A binder to this site on a cysteine hydrolase from Eubacteriales has two kinds of chemistry to satisfy. Strands and loops present charged side chains, mostly acidic, while a neighbouring helix offers a largely nonpolar patch of alanine and leucine.

Target sequence: MVLKKDYSDMKVALLVIDMQRVYAPGGAWQTPGFATVAGRIKNLCQLYERRLFTRHLAFEEAPGRWQCYNKAFSEINADAEAARLIPELEAIEHLEFDKYTYSALASGDLQAHLLAENYEEILICGVQTEFCVLSTLLNAVDLGFPITLIPDACAGTLPVFGSALISLVRRMPCQVQIKYTQDLLYGEYRN

The starting design is a 121-residue nanobody: EVQLVESGGGVVQPGGSLRLSCAASGFLVSKRQMYWYRQAAGIERELIASINTRGVTWYVKSVKGRFTISRDNSENTMYLQMNSLRAEDTGLYYCATFEPDVVIFDVEVHWGQGTLVTVSS

The two are predicted to dock like this:
């Protein structure tokens, strides 16, 4: 099977959520299946020029309940190396957006970019399925963005959260599409 | 009031270099994601480079390796260094920043007036 070149007629963004070293094997928040998902995301990056990568960072002056979160994880949050993107993605040309809560759209810069560029499709992948991926996906749904979940390019703390997210998204068939890495990389057939 | 003023455009031969400047007022370039766009005659504006608040840069394939975006936070100015210029780089160059308007699901765009770059023999 040959890698699909694409869809050059469509303006597509690949939105990669929080593929940071803290979630990789050996990291304080290591996520089961992270290495497999990282490999899949690296392959997807070869298809799309508009690669939008996010990083979750700690607030300097956290609002409300985030104060408790930042205090509880202050040692993890102090590790600047752990907050960096994994090396294989850090080396890939991308637009990078910092965020401080679960939704990548909450900080404003990503939302403004998406509104300005009017992408015909926004593919979402990354970690963690039940936190930043979920929150960003639902926020994008509420804003009417053309979001597509790539479930096999997402990882969370337990497999059940992947199944649950798929089940929830299937209840929103007009607002959210689901695609898998094989369909994107190789096309369902000969394209 | 947010204002962006581009400068540094001109006429150059193929293979030449230019440095564009984007002087900002009414906001801090260090606090915003900043963008360079270009527009050739009769074509929509094309995003060609960006720099985020931490200095992470992105370039469209057609300019990668030839163009460099940077900023000087003390002068509140963004730059585009353009090397190895080609005829297809001819166009009007704009700097930009955006603010989302979450109430109306839209974006407030702040453009400069543009600076013309002409690459010709």
């Amino acid at each position: 099977m040959v890698l699909k070149k694409d869809y050059s007629d469509m303006k597509v963004a690949l939105l990669v959520i929080d593929m940071q070293r803290v979630y990789a094997p050996g990291g304080a928040w290591q996520t089961p299946g992270f290495a497999t998902v990282a490999g899949r995301i690296k392959n997807l990056c070869q298809l799309y020029e508009r690669r939008l990568f996010t990083r979750h960072l700690a607030f300097e002056e956290a609002p409300g309940r985030w104060q408790c979160y930042n205090k509880a994880f202050s040692e993890i949050n102090a590790d600047a190396e752990a907050a960096r993107l994994i090396p294989e993605l850090e080396a890939i040309e991308h637009l990078e957006f910092d965020k401080y809560t679960y939704s990548a759209l909450a900080s404003g810069d990503l939302q403004a970019h998406l509104l300005a560029e009017n992408y015909e499709e926004i593919l979402i992948c990354g970690v963690q399925t039940e936190f930043c991926v979920l929150s960003t996906l639902l926020n994008a749904v509420d804003l009417g963005f053309p979001i597509t979940l790539i479930p096999d390019a997402c990882a969370g703390t337990l497999p059940v959260f992947g199944s649950a997210l798929i089940s929830l998204v299937r209840r929103m068939p007009c607002q959210v599409q689901i695609k898998y890495t094989q369909d994107l990389l190789y096309g369902e057939y000969r394209n | 009031e947010v204002q962006l003023v581009e400068s540094g455009g001109g006429v150059v031969q193929p293979g030449g270099s230019l440095r564009l400047s984007c002087a900002a007022s009414g906001f801090l370039v260090s606090k915003r994601q900043m963008y360079w766009y270009r527009q050739a005659a009769g074509i929509e504006r094309e995003l060609i480079a960006s720099i985020n608040t931490r200095g992470v840069t992105w370039y469209v394939k057609s300019v990668k390796g030839r163009f460099t975006i940077s900023r000087d936070n003390s002068e509140n100015t963004m730059y585009l260094q353009m090397n190895s210029l080609r005829a297809e780089d001819t166009g009007l160059y704009y700097c930009a920043t955006f603010e989302p308007d979450v109430v109306i699901f839209d974006v407030e765009v702040h453009w400069g007036q543009g600076t013309l770059v002409t690459v010709s023999s």

Both chains are numbered sequentially, without an antibody scheme, and all mutations are in the binder. Its CDR2 lies mainly against the target's E93 to D98, and its CDR3 against the helix bearing A112, L115 and A116. Every structure here, and every gain, loss or preservation of binding, is computed rather than measured. Each variant is made from and compared with the current lead, initially the starting design.

The predicted change in binding for F98E is a large decrease. In CDR3, F98 rests on the target's A112 and A116, whereas the glutamate variant cannot be placed reliably on the target. Alanine methyl groups suit an aromatic ring but offer a carboxylate nothing in return for shedding water, which probably explains the loss.

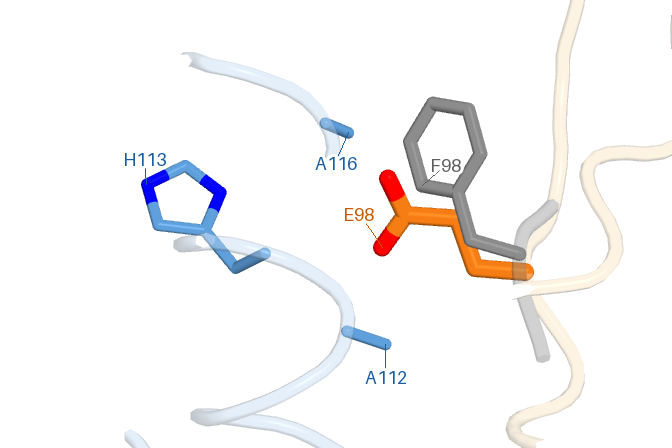
F98E is shown with the old side chain in gray, the new one in orange and the target's A112, H113 and A116 in blue. In every panel, a dashed line is a polar contact in that particular model; some don't hold up in repeat predictions, and the text doesn't count them.

As far as predicted binding goes, S50Y+V56F+Y59N+F98E is strongly detrimental. In the current lead's CDR2, S50 grazes the target's L95, V56 lies against its H94 and E96, and the Y59 backbone hydrogen-bonds to its E93. The variant has no dependable modelled complex. Since F98E is so damaging alone, the result says little about the other three mutations.

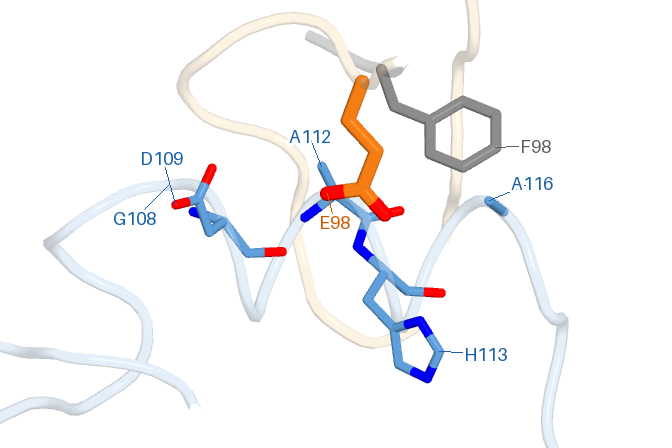
F98E, with the variant overlaid on the earlier design's pose, is shown near the target's G108, D109, A112, H113 and A116.

Against the target, P100A+F105N makes for a better predicted binder and becomes the current lead. In CDR3, P100 only brushes the target's G108, while A100 fits against G108, Q111 and A112. F105 contacts the target's L143; N105 keeps that contact, adds L115, and hydrogen-bonds to Q111 and the L143 backbone. The binder's Y37 and V102 also gain packing against the target's E117 and Q111, respectively. Removing proline may let the loop settle, and an amide can satisfy polar groups that a phenyl ring cannot, but the two contributions are not separated.

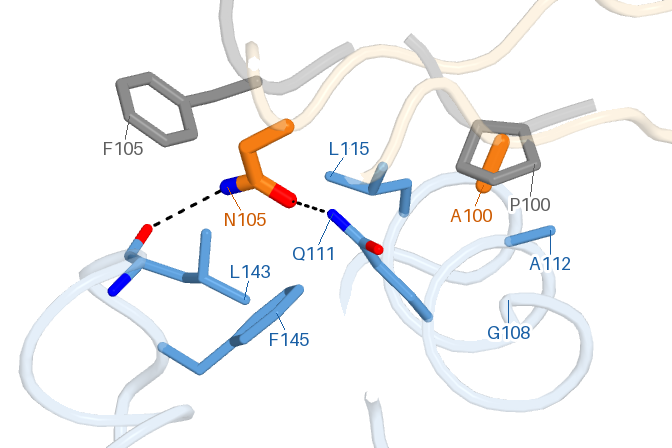
F105N and P100A are shown with the target's G108, Q111, A112, L115, L143 and F145.

With S50I+V56N+W58Y+F98W present, the binder's hold is expected to loosen greatly. The current lead's W58, in CDR2, spreads across the target's R50, E93, H94 and L95, with S50 and V56 nearby, while its F98 meets the target's A116. No trustworthy arrangement emerges for the variant. Crowding at binder position 50 or 98, or lost nonpolar contact at 56, could contribute, but no single mutation can be blamed.

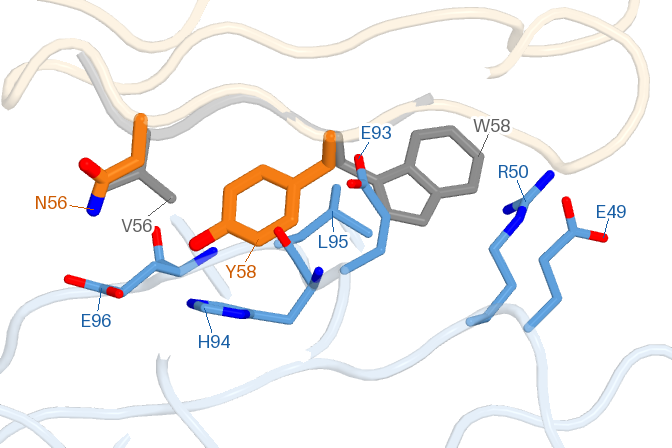
W58Y and V56N, superimposed on the earlier design's pose, are shown with the target's E49, R50 and E93 to E96.

On evaluation, S50T+A100V is predicted to bind about as strongly as the current lead, which is retained. T50 makes fuller contact with the target's L95 than serine does, while V100 keeps the target's Q111 and A112 but gives up G108. The binder's Y35 gains a hydrogen bond to the target's H113 and W58 gains packing on the target's E49, but V102 leaves the target's Q111. These small exchanges appear to cancel.

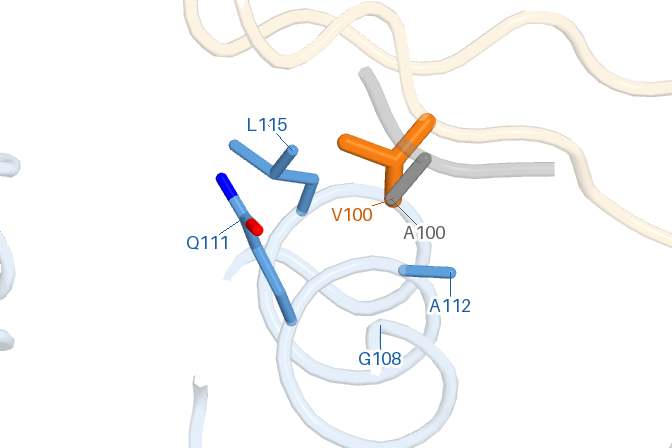
A100V is shown beside the target's G108, Q111, A112 and L115.

For V56L+F98D, the computed change in binding is a steep fall. V56 normally touches the target's H94 and E96, and F98 its A116, but the variant's placement is too uncertain to assign contacts. Aspartate likely repeats the mismatch of glutamate against the nonpolar helix face, leaving the effect of V56L unknown.

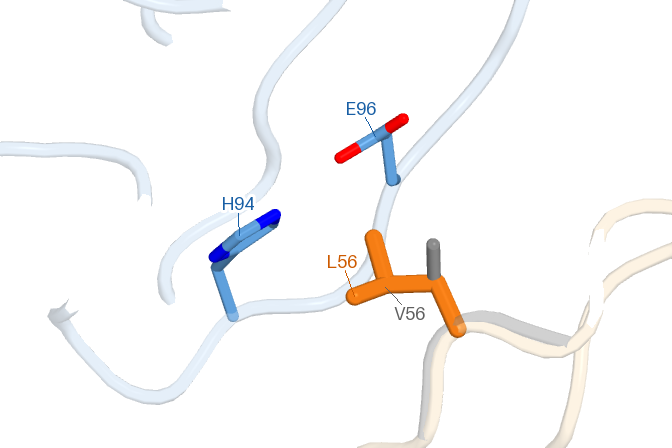
V56L, laid onto the earlier design's pose, is shown with the target's H94 and E96.

In terms of modelled binding, V107L is neutral. In CDR3, V107 sits against the target's A112 and L115, and the longer leucine also reaches A116. The patch seems to accept either aliphatic side chain, and the current lead keeps valine.

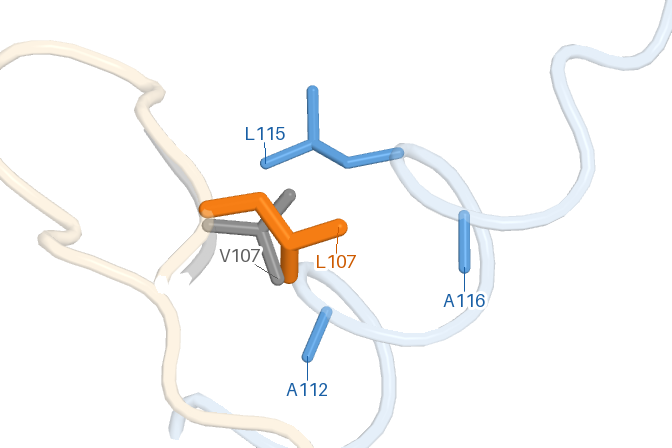
V107L is shown against the target's A112, L115 and A116.

Y35H+Y59N makes for an essentially unchanged binder in the prediction and is not carried forward. In CDR1, Y35 skims the target's L95, F97 and H113, whereas H35 has no persistent partner. N59 preserves the backbone hydrogen bond to the target's E93 and adds one through its side chain. Elsewhere, the binder's Q33 gains contact with the target's E96 backbone and D109, and F98 with its H113, while Y37 and A100 lose packing on its E117 and Q111. Neither tyrosine ring appears essential.

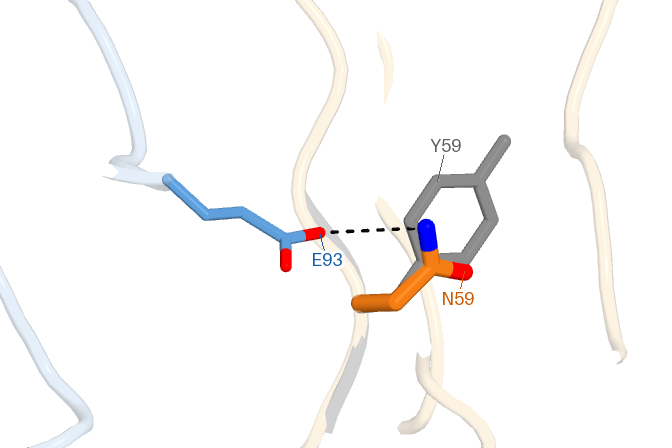
Y59N is shown with the target's E93.

Provided Q33I+T53K+D106E+V107L is present, the binder's hold is predicted to tighten, and all four mutations enter the current lead. In CDR1, I33 retains glutamine's contact with the target's F97 and adds D109. In CDR2, T53 has no regular partner, but K53 forms a salt bridge with that same D109. Binder residue 106 remains at the fringe of the target's L115, and L107 again reaches its A116. Because V107L is neutral alone, the new charge pair and the isoleucine packing are the likelier causes, though neither is isolated.

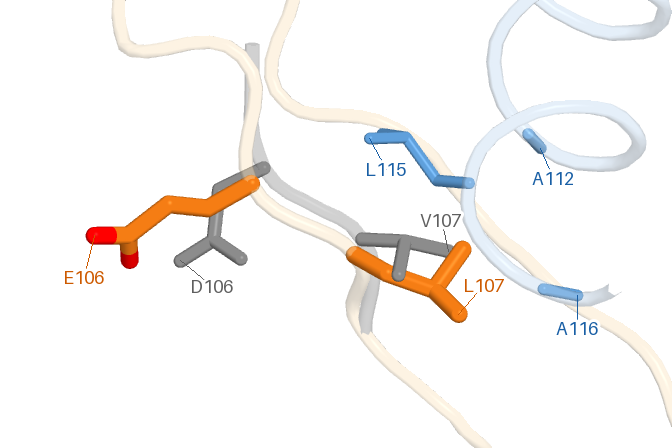
V107L and D106E are shown near the target's A112, L115 and A116.

When evaluated, W58Y+Y59N matches the current lead in predicted binding and is not adopted. Y58 covers the target's R50, E93, H94 and L95 as tryptophan does, losing E49 but gaining a hydrogen bond to R50. Binder residue 59 still holds the target's E93 through its backbone, which plausibly explains why its side chain can vary. W58Y is therefore unlikely to be the sole cause of the earlier loss with S50I+V56N+W58Y+F98W.

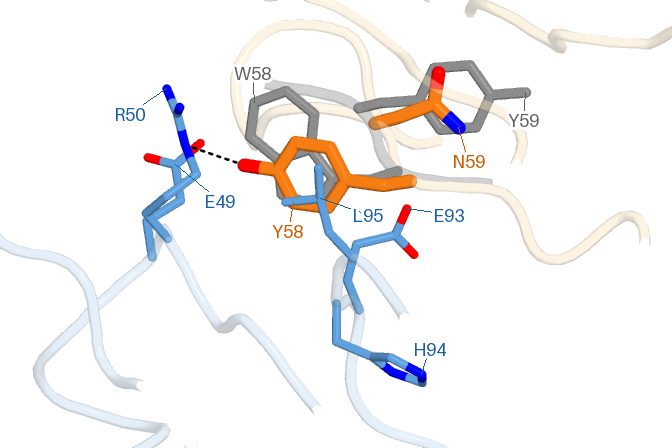
W58Y and Y59N are shown with the target's E49, R50, E93, H94 and L95.

The predicted change in binding for T57S is negligible, and threonine stays. Either residue at this CDR2 position makes only glancing contact with the target's E93 and H94, so the methyl group probably contributes little.

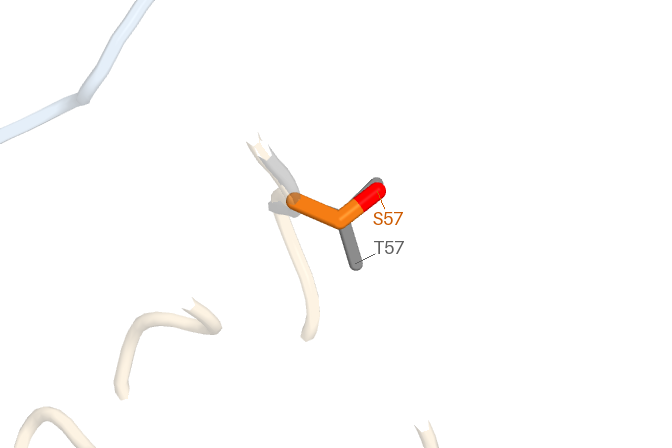
T57S is shown with no target residue close enough to draw.

Where computed binding is concerned, N52D+E99N is highly detrimental. In CDR2, N52 hydrogen-bonds to the backbone of the target's E96. Aspartate lacks the amide donor, loses that bond and puts a negative charge beside the same glutamate. Residue 99 in CDR3 scarcely meets the target's A112 in either form, so N52D is the more plausible cause, although it is not tested alone.

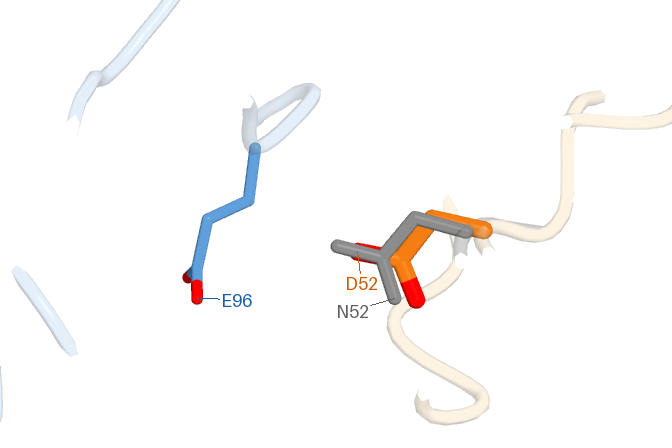
N52D is shown beside the target's E96.

Against the target, V109S makes for a better binder by prediction and joins the current lead. Neither valine nor serine at this CDR3 position maintains contact with the target, so the contacts do not explain the gain.

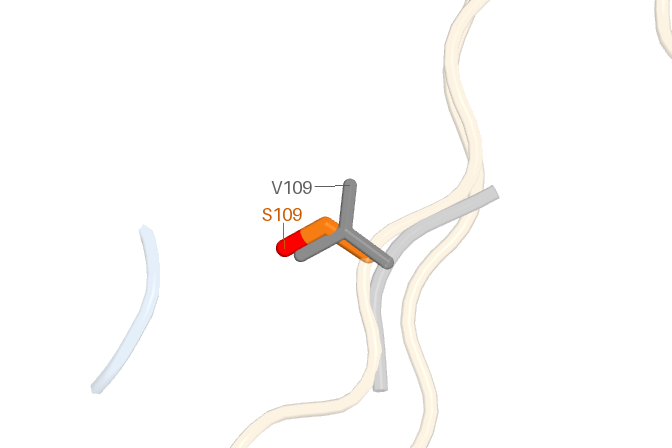
V109S is shown without target residues, none being near enough to include.

With W58L+A100V in place, the binder's hold is expected to loosen. L58 still touches the target's E93, H94 and L95 but no longer reaches E49 and R50, and framework residue K61 loses its backbone hydrogen bond to the target's E49. V100 keeps the target's Q111 and A112 and here adds G108. Since A100V is tolerated alongside S50T, the smaller surface at position 58 is the likely cost.

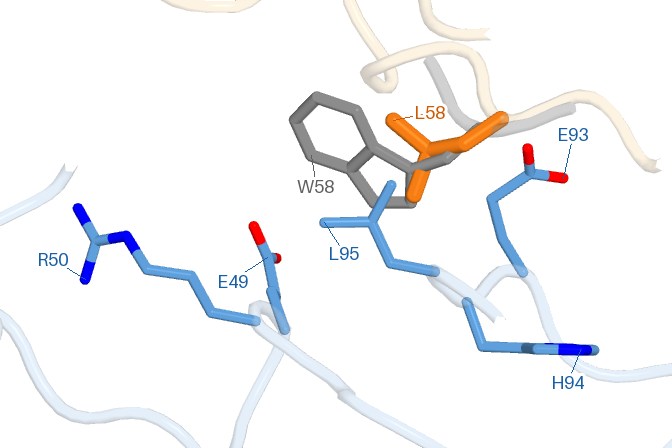
W58L is shown with the target's E49, R50, E93, H94 and L95.

Evaluation of R54K predicts binding on a par with the current lead, which keeps arginine. In CDR2, R54 forms salt bridges with the target's E96 and D98 despite lying close to its positive R55. Lysine retains the D98 bridge and the same like-charged neighbour, suggesting that the E96 bridge is dispensable.

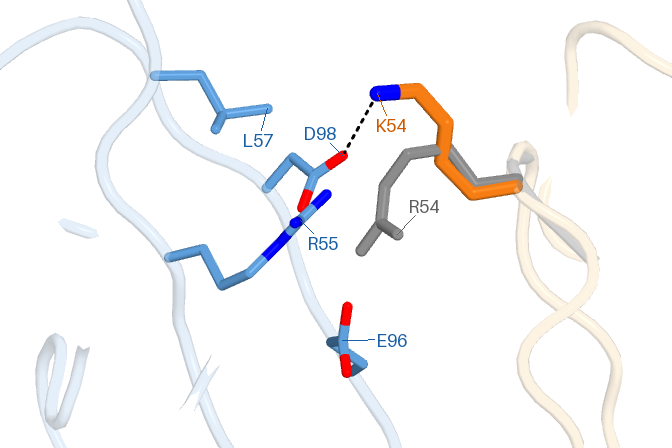
R54K is shown among the target's R55, L57, E96 and D98.

For R54D+W58H, the modelled change in binding is a decrease. D54 pairs with the target's R55, but forfeits arginine's salt bridges and faces the target's negative D98. H58 hydrogen-bonds to the target's E93 and touches H94 and L95, yet abandons E49 and R50, and the binder's K61 again loses its bond to the target's E49. Charge reversal and the smaller ring may both contribute.

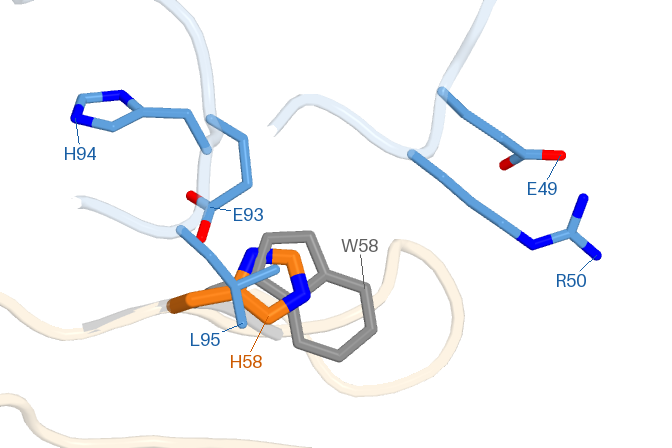
W58H is shown with the target's E49, R50, E93, H94 and L95.

The best design overall carries Q33I+T53K+P100A+F105N+D106E+V107L+V109S. It is predicted to bind far better than the start, with a confidently modelled interface.

Final sequence: EVQLVESGGGVVQPGGSLRLSCAASGFLVSKRIMYWYRQAAGIERELIASINKRGVTWYVKSVKGRFTISRDNSENTMYLQMNSLRAEDTGLYYCATFEADVVINELESHWGQGTLVTVSS

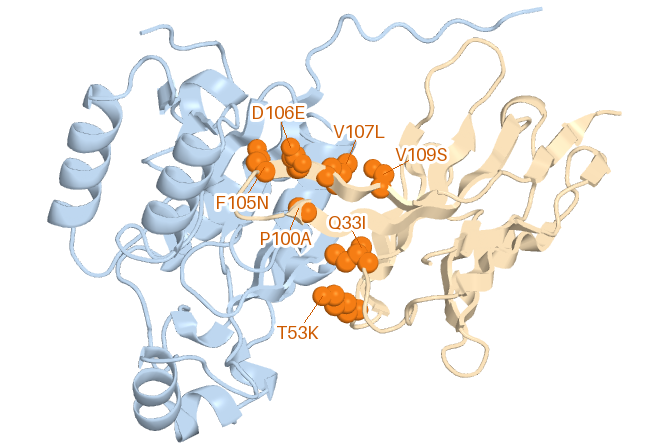
The whole final complex is shown with the target in pale blue, the binder in pale orange and side chains that differ from the start as orange spheres.

On the target's helix, the predictions favor nonpolar partners: phenylalanine at binder position 98 against A116, a compact alanine or valine at 100, and valine or leucine at 107. Alongside A100, they favor asparagine at 105, bonded to the target's Q111 and L143 backbone. Isoleucine at 33 and lysine at 53 come as part of one favored set, both meeting the target's D109. Serine at binder position 109 is preferred for reasons the contacts do not reveal.

Along the charged strands and loops, the predictions favor a neutral amide at binder position 52, arginine or lysine at 54, and a broad aromatic at 58, either tryptophan or tyrosine, spanning the target's R50 and E93 to L95. Framework residues Y37, L47, K61 and K64 add contacts whose importance is untested, while positions 35, 57 and 59 tolerate the substitutions tried. The changes to avoid are an acid at binder position 98 and, on the evidence of combined mutations, an acid at 52 or 54 or a side chain as small as leucine or histidine at 58.